The target is an FHA (forkhead-associated) domain-containing protein from Gammaproteobacteria. The site considered here spans several β-strands and neighbouring loops, and mixes exposed hydrophobic side chains with charged and polar ones.

Target sequence: MPAVLAQLVDGVIVHRFELNLGFTTIGRKPDNDIVIQDPAVSGAHAHIIAEQNKDFVDYIDVFVEDFGSTNGTFVNDLPAEKKHKLVHNDVVRIGFNDFKFLDDENADMTRTIHMASTDDI

Starting design, a 91-residue minibinder: SRFSRFFLVSMLARLKEVRRTLENGGKLSESQRSQFSAAKDHVDELGFEDDPEVEENFRKVFEELAKGGESLSLETLDEVIRDLEEALAAQ

The predicted pose of the binder on its target:
């Protein structure tokens, strides 16, 4: 299953946006890939960057990056770093909109971390 | 123009979220304050233009939430929550 950005309203998923490799733009203007009709959202607010992991070819690294928006981009209630890596179940807040990042494929690929478990023993 | 129903439901959820935080004596996060700092400039789009008292009450609440809500009574916050709930129910 591809990674998705799931739009939440009052904790309920109301829309799913599949994330393709490369850039997915988010903003109020209609030329964005994800268009948010929220006046607290900048015309070109942020983008999602999906990159194939160089060490694990079936793993996709996903990041969010704010474009200097007026009101900022937040991950789990904290301001996003410039290129903020997303992990499964992170909540990205843009304006009044919450988006949950869902990435079951990467969770399946990395469900056993052999290196860390071996070191602990 | 007016905010969509979808946006108004999202705003209502955020107002209830800050209501719970303030009720428990908590502080509003930067994300929460930023939301209402933005919202205070768009009160005229809530659809209450025919009721200036309600519109001004929303503006006052949003301004106080943008500052962290420390001077905002829960009663005043509950008034705007009810007004928004009633507006959504009438759609």
């Amino acid at each position: 299953m591809p990674a998705v950005l799931a739009q939440l309203v009052d904790g309920v998923i109301v829309h799913r946006f599949e994330l393709n490799l490369g850039f997915t733009t988010i903003g109020r203007k209609p030329d964005n890939d994800i268009v948010i009709q929220d006046p607290a959202v900048s015309g070109a607010h942020a983008h999602i960057i999906a990159e194939q992991n160089k060490d694990f070819v079936d793993y996709i690294d996903v990041f969010v990056e704010d474009f200097g928006s007026t009101n900022g981009t937040f991950v789990n209630d904290l301001p996003a770093e410039k290129k903020h890596k997303l992990v499964h179940n992170d909540v990205v807040r843009i304006g009044f909109n919450d988006f949950k990042f869902l990435d079951d494929e990467n969770a399946d690929m990395t469900r056993t971390i052999h290196m860390a478990s071996t070191d602990d023993i | 123009s007016r905010f969509s129903r979808f946006f108004l439901v999202s705003m209502l959820a955020r107002l209830k979220e800050v209501r719970r935080t303030l009720e428990n004596g908590g502080k509003l996060s930067e994300s929460q304050r930023s939301q209402f700092s933005a919202a205070k400039d768009h009160v005229d789009e809530l659809g209450f233009e025919d009721d200036p008292e309600v519109e001004e009450n929303f503006r006052k609440v949003f301004e106080e939430l943008a500052k962290g809500g420390e001077s905002l009574s829960l009663e005043t916050l509950d008034e705007v929550i009810r007004d928004l709930e009633e507006a959504l129910a009438a759609q």

All structures and effects described here come from computational prediction, and none is measured. The binder meets the site mainly through helices 1 and 2. Helix 1 runs past target V9, D10 and V14 and reaches D38, P39, R93, F96 and D98. Helix 2 faces target P39, A40, N71, F74, P79, R93, G95 and F96. Each candidate carries one binder mutation and is compared with the incumbent, the best design up to that point.

Grafting S10->V onto the starting design improves its predicted grip on the target. Binder S10, in helix 1, only grazes target V9 and F96, whereas valine rests against the F96 ring. Replacing a small polar group with a branched hydrocarbon plausibly covers this aromatic surface better. Nearby contacts also shift: binder R14 gains a hydrogen bond to the target F96 backbone, binder Q35 trades its packing against target R93 for G95, and binder S34 leaves target F74. The mutation is carried forward.

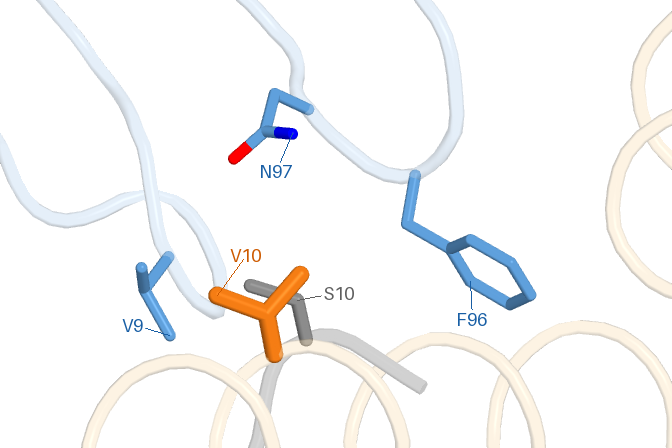
Binder S10->V beside target V9, F96 and N97, with the old side chain in gray, the new one in orange and target residues in blue. Only one of the repeated predictions is pictured each time, with dashes for its possible hydrogen bonds; the text counts only contacts that most of the models share.

Relative to the incumbent, S29->P is predicted to bind better. This position lies in the loop leading into helix 2, where serine makes only marginal contact with target D77 and proline sits against it. Proline also restricts the backbone, so the gain may reflect a steadier entry into the helix as well as the closer fit. P29 is retained.

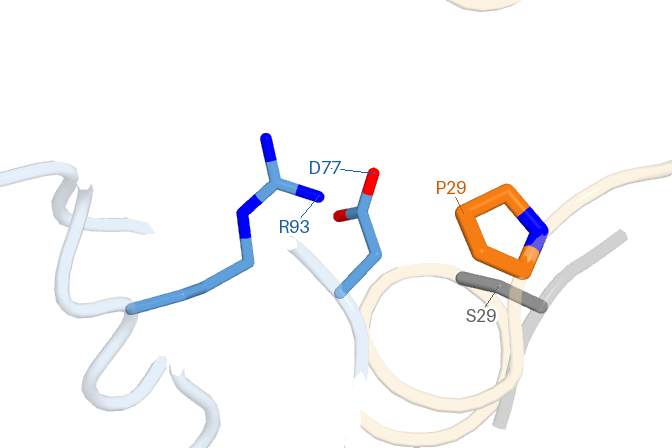
Binder S29->P with target D77 and R93.

A13->N on the target: a large predicted impairment. Binder A13, in helix 1, contacts target D10, and asparagine keeps that contact while extending to target V9. The added reach brings no hydrogen bond. The amide may be crowded or stripped of water without compensation, and asparagine is also a poorer helix former than alanine. The incumbent stands.

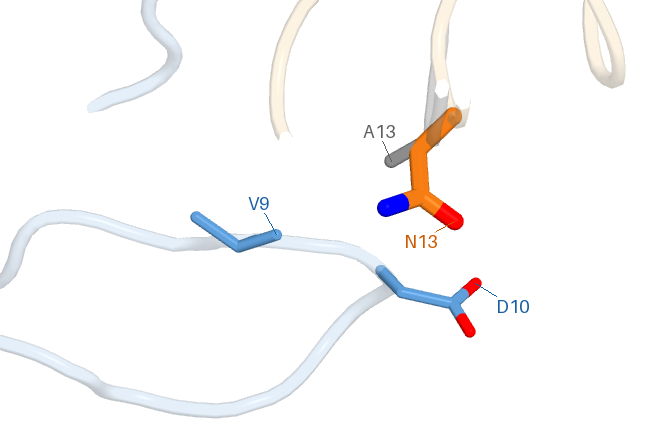
Binder A13->N near target V9 and D10.

The helix 1 mutation R14->M weakens modelled binding. Binder R14 forms a salt bridge with target D98, donates a hydrogen bond to the F96 backbone and lies along F96, although it sits close to the like charge of target R93. Methionine contacts R93 and F96 but makes neither polar interaction. Those interactions apparently outweigh any relief from repulsion, and arginine stays.

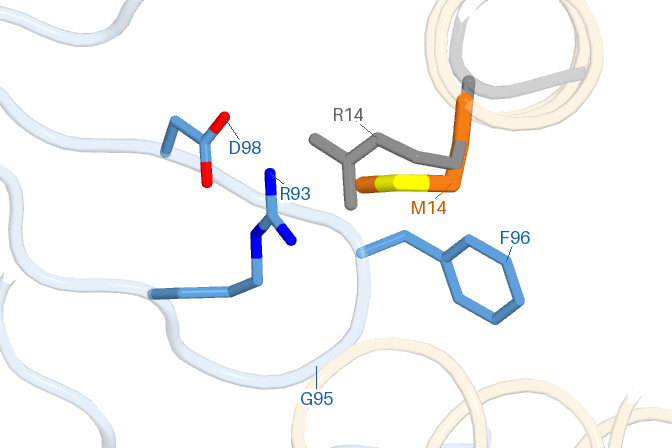
Binder R14->M among target R93, G95, F96 and D98.

Introducing F7->Y into the incumbent greatly loosens its predicted hold. Both aromatic residues, projecting from helix 1, touch target D38, P39 and F96, and elsewhere binder S34 and Q35 regain contact with target F74 and R93, respectively. The contacts alone do not explain the loss. One possibility is that the added hydroxyl enters a snug space with no suitable hydrogen-bonding partner. Phenylalanine is kept.

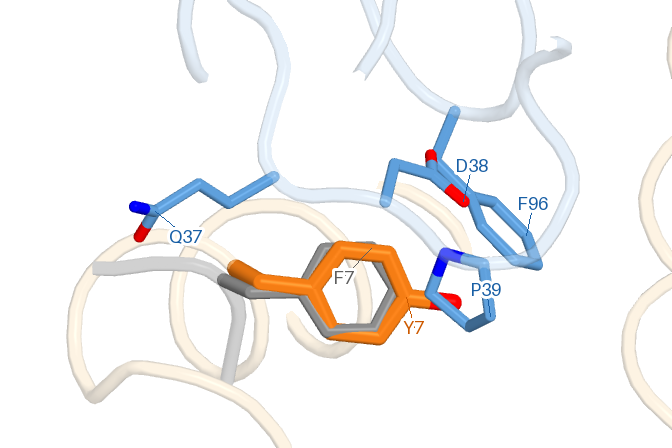
Binder F7->Y with target Q37, D38, P39 and F96.

Compared with the incumbent, S34->K is expected to bind more tightly. In helix 2, serine donates a hydrogen bond to the backbone of target N71, while lysine gives up that bond and lies against the residue instead. No salt bridge appears, so the benefit may come from the long aliphatic stem of lysine or its greater preference for a helix. This candidate becomes the incumbent.

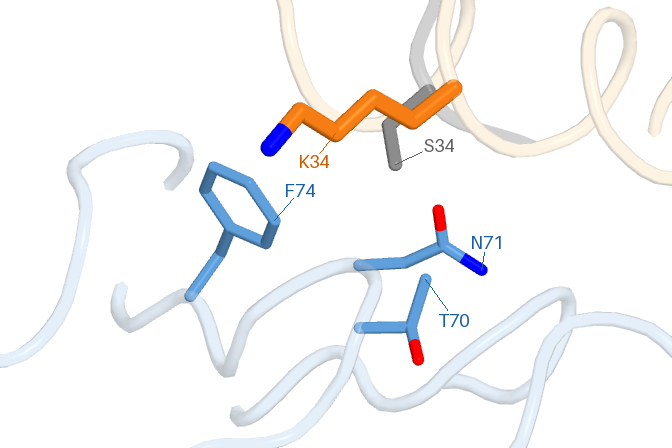
Binder S34->K next to target T70, N71 and F74.

For A38->Y, the prediction is a large impairment. Binder A38, in helix 2, sits against target A40, and tyrosine spreads over both P39 and A40. Binder S31 gains a hydrogen bond to target D77, but K34 loses its contact with target N71. The bulky ring may shift how the helix settles against these loops. The mutation is dropped.

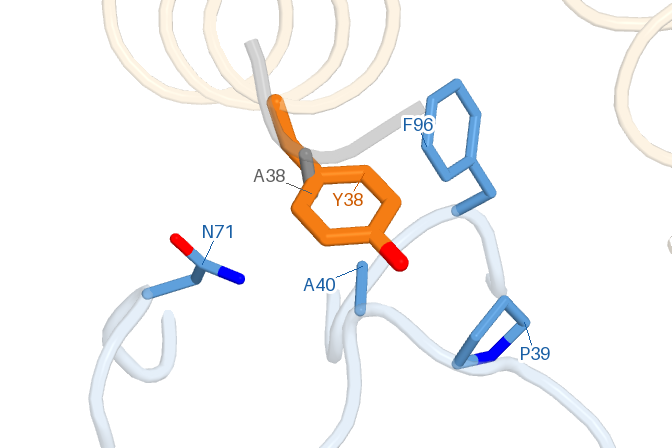
Binder A38->Y with target P39, A40, N71 and F96.

The helix 2 mutation Q35->A strengthens computed binding. Glutamine contacts target G95 and F96 and forms a hydrogen bond with the G95 backbone. Alanine loses the bond but still touches both residues. Because glycine has no side chain, a helix can approach it closely, and a methyl group probably suits that approach better than a long, flexible amide. A35 joins the incumbent.

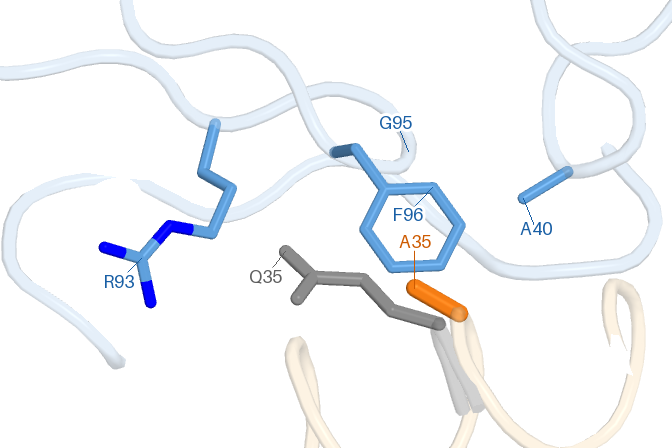
Binder Q35->A facing target A40, R93, G95 and F96.

Placing R14->K in the incumbent leaves its predicted grip about the same. Lysine preserves the salt bridge to target D98, the contact with F96 and the proximity to R93, losing only the backbone hydrogen bond. Together with the methionine result, this suggests that a positive charge reaching D98 matters more than that bond. With no clear gain, R14 remains.

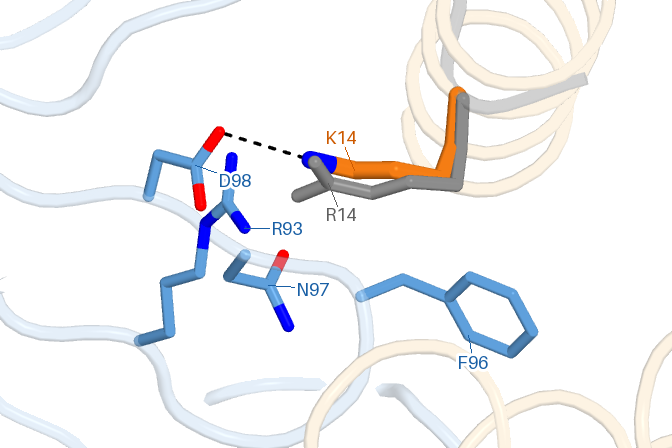
Binder R14->K among target R93, F96, N97 and D98.

Relative to the incumbent, A35->I is predicted to bind worse. Isoleucine keeps the contacts with target G95 and F96 and adds A40, while binder R14 comes to rest against target R93. As with glutamine, the larger side chain fares less well than alanine, which points to limited room here even for a hydrophobic group. Alanine is retained.

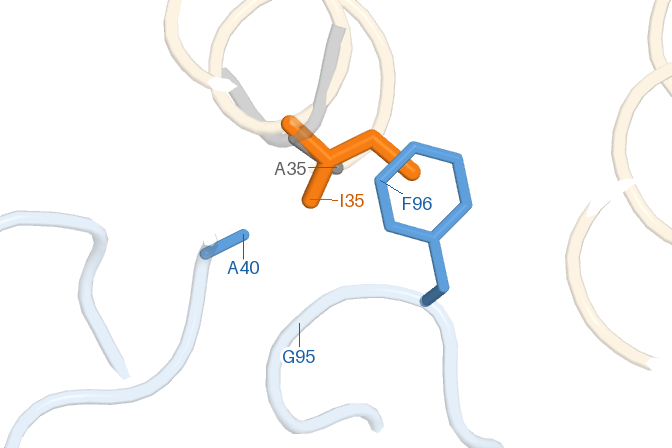
Binder A35->I with target A40, G95 and F96.

A38->Y, now in the A35 background: a predicted impairment. Tyrosine again extends the contact from target A40 to P39, this time without displacing binder K34 from target N71. The penalty is smaller than before, but its persistence suggests that the ring itself fits poorly against this loop. The incumbent is unchanged.

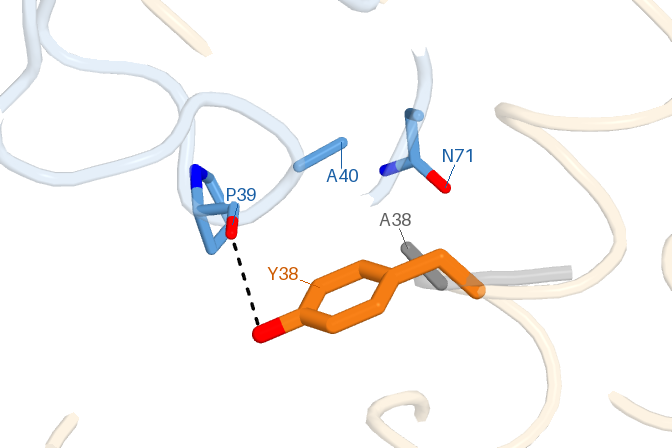
Binder A38->Y beside target P39, A40 and N71.

The helix 2 mutation E30->Q leaves modelled binding essentially as is. Glutamate and glutamine are similar in size, and both lie against target F74. The contact therefore seems to depend little on the negative charge. E30 stays.

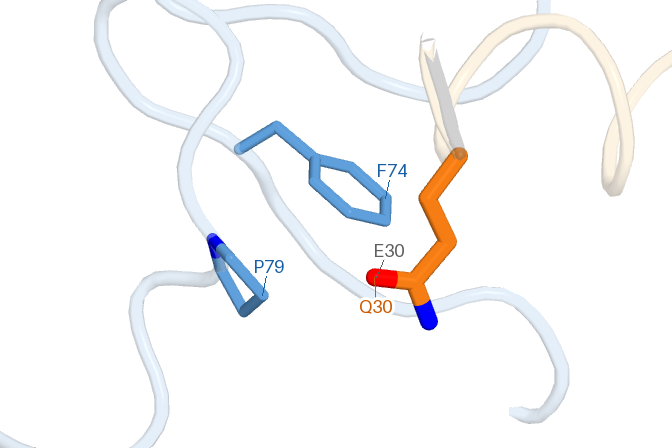
Binder E30->Q near target F74 and P79.

Grafting V9->D onto the incumbent makes little difference to its expected hold on the target. In the incumbent, this helix 1 position only brushes the target's own V9, and aspartate does likewise. A salt bridge between binder R20 and target D10 disappears without evident cost. Both interactions appear peripheral, and the mutation is not adopted.

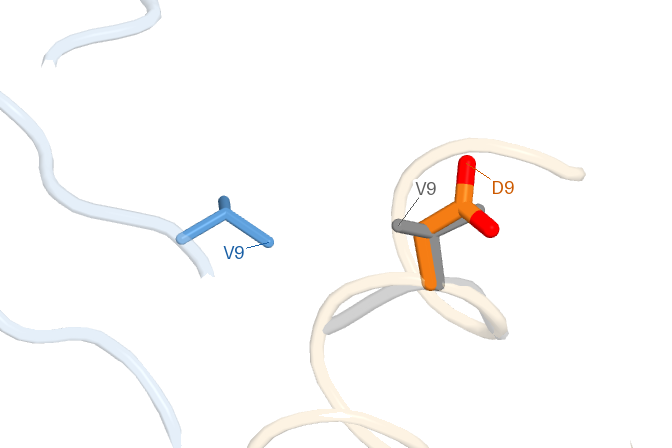
Binder V9->D opposite target V9.

Compared with the incumbent, A39->E is predicted to bind far worse. Binder A39, in helix 2, sits directly against target F96. The variant cannot be placed on the target reliably, so its contacts are unknown. A likely explanation is that a longer, charged side chain cannot be accommodated beside the aromatic ring, where it would have to shed water. Alanine is kept.

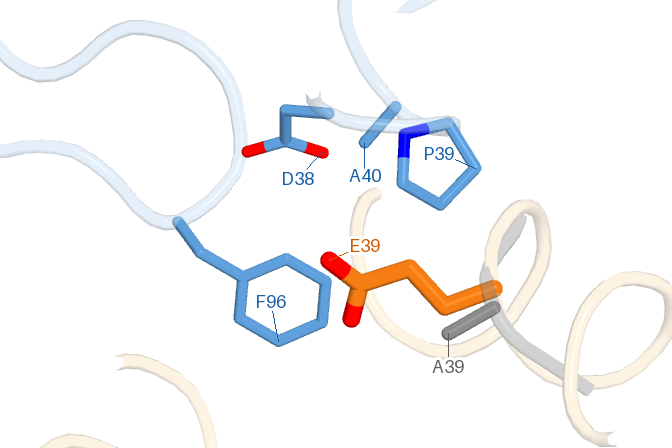
Binder A39->E, laid onto the earlier design's pose, with target D38, P39, A40 and F96.

For F7->H, the computed outcome is an impairment. Phenylalanine spans target D38, P39 and F96, but the smaller, more polar histidine retains only D38. The lost packing against proline and phenylalanine probably accounts for the decline. Since tyrosine also fares worse, this position seems to prefer a fully nonpolar ring, and F7 remains.

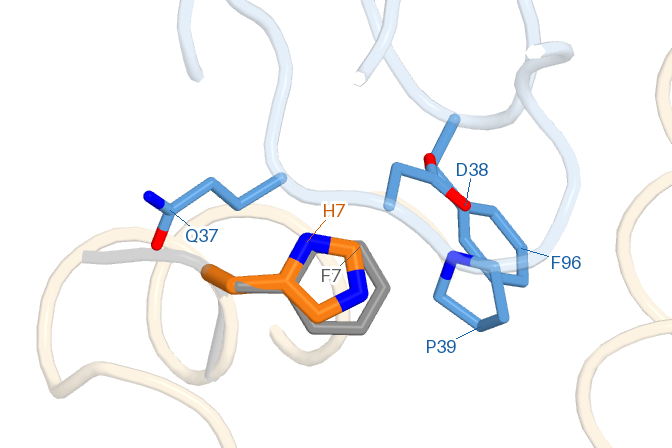
Binder F7->H with target Q37, D38, P39 and F96.

The helix 2 mutation A35->R greatly weakens predicted binding. Alanine fits against target G95 and F96, whereas the arginine variant yields no trustworthy arrangement of the complex, so any explanation is tentative. Its bulk is consistent with the disadvantage of glutamine and isoleucine here, and its charge could be repelled by target R93. The mutation is discarded.

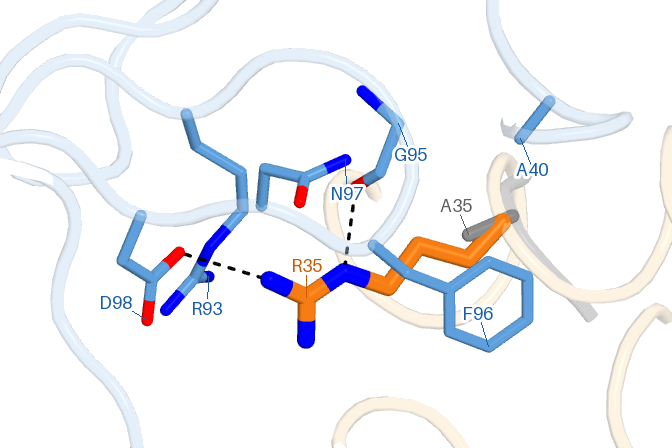
Binder A35->R near target A40, R93, G95, F96, N97 and D98.

The best design overall combines S10->V, S29->P, S34->K and Q35->A. It is predicted to bind far better than the starting design, and its interface is modelled with confidence.

Final sequence: SRFSRFFLVVMLARLKEVRRTLENGGKLPESQRKAFSAAKDHVDELGFEDDPEVEENFRKVFEELAKGGESLSLETLDEVIRDLEEALAAQ

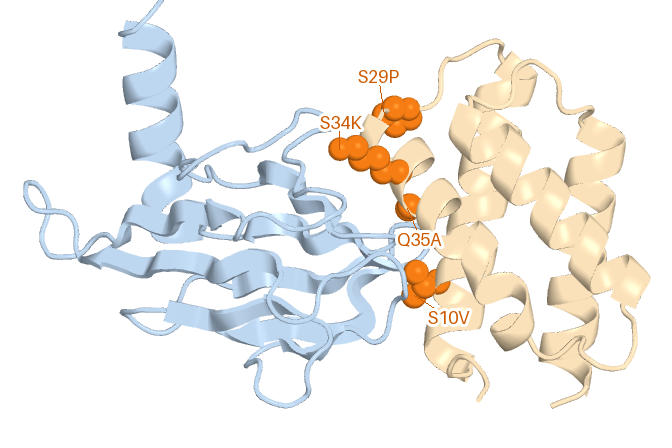
The final complex, with the target in pale blue, the binder in pale orange and side chains that differ from the start as orange spheres.

The predictions favor a binder that surrounds target F96 with closely fitted nonpolar side chains, supplied here by binder F7, V10, M11, A35, F36 and A39. Phenylalanine suits position 7, which also reaches target D38 and P39, and valine is preferred to serine at position 10. Beside this cluster, binder position 14 favors arginine or lysine, paired with target D98. Toward the edge, proline at position 29 and lysine at position 34 are favored against target D77 and N71, while positions 9 and 30 tolerate the changes in charge that were tried. Binder F6 against the target strands, F3 and H42 against target P39, and E17 and S31 at target R93 also contribute contacts, but these positions, like M11 and F36, are untested.

The models disfavor added bulk where the helices approach the target closely: alanine outperforms every alternative tried at binder positions 13, 35, 38 and 39. They also argue against polar rings at position 7, removal of the positive charge at position 14, and long charged side chains at positions 35 and 39. At this site, a compact side chain that fits is often predicted to serve better than a larger one that touches more of the target.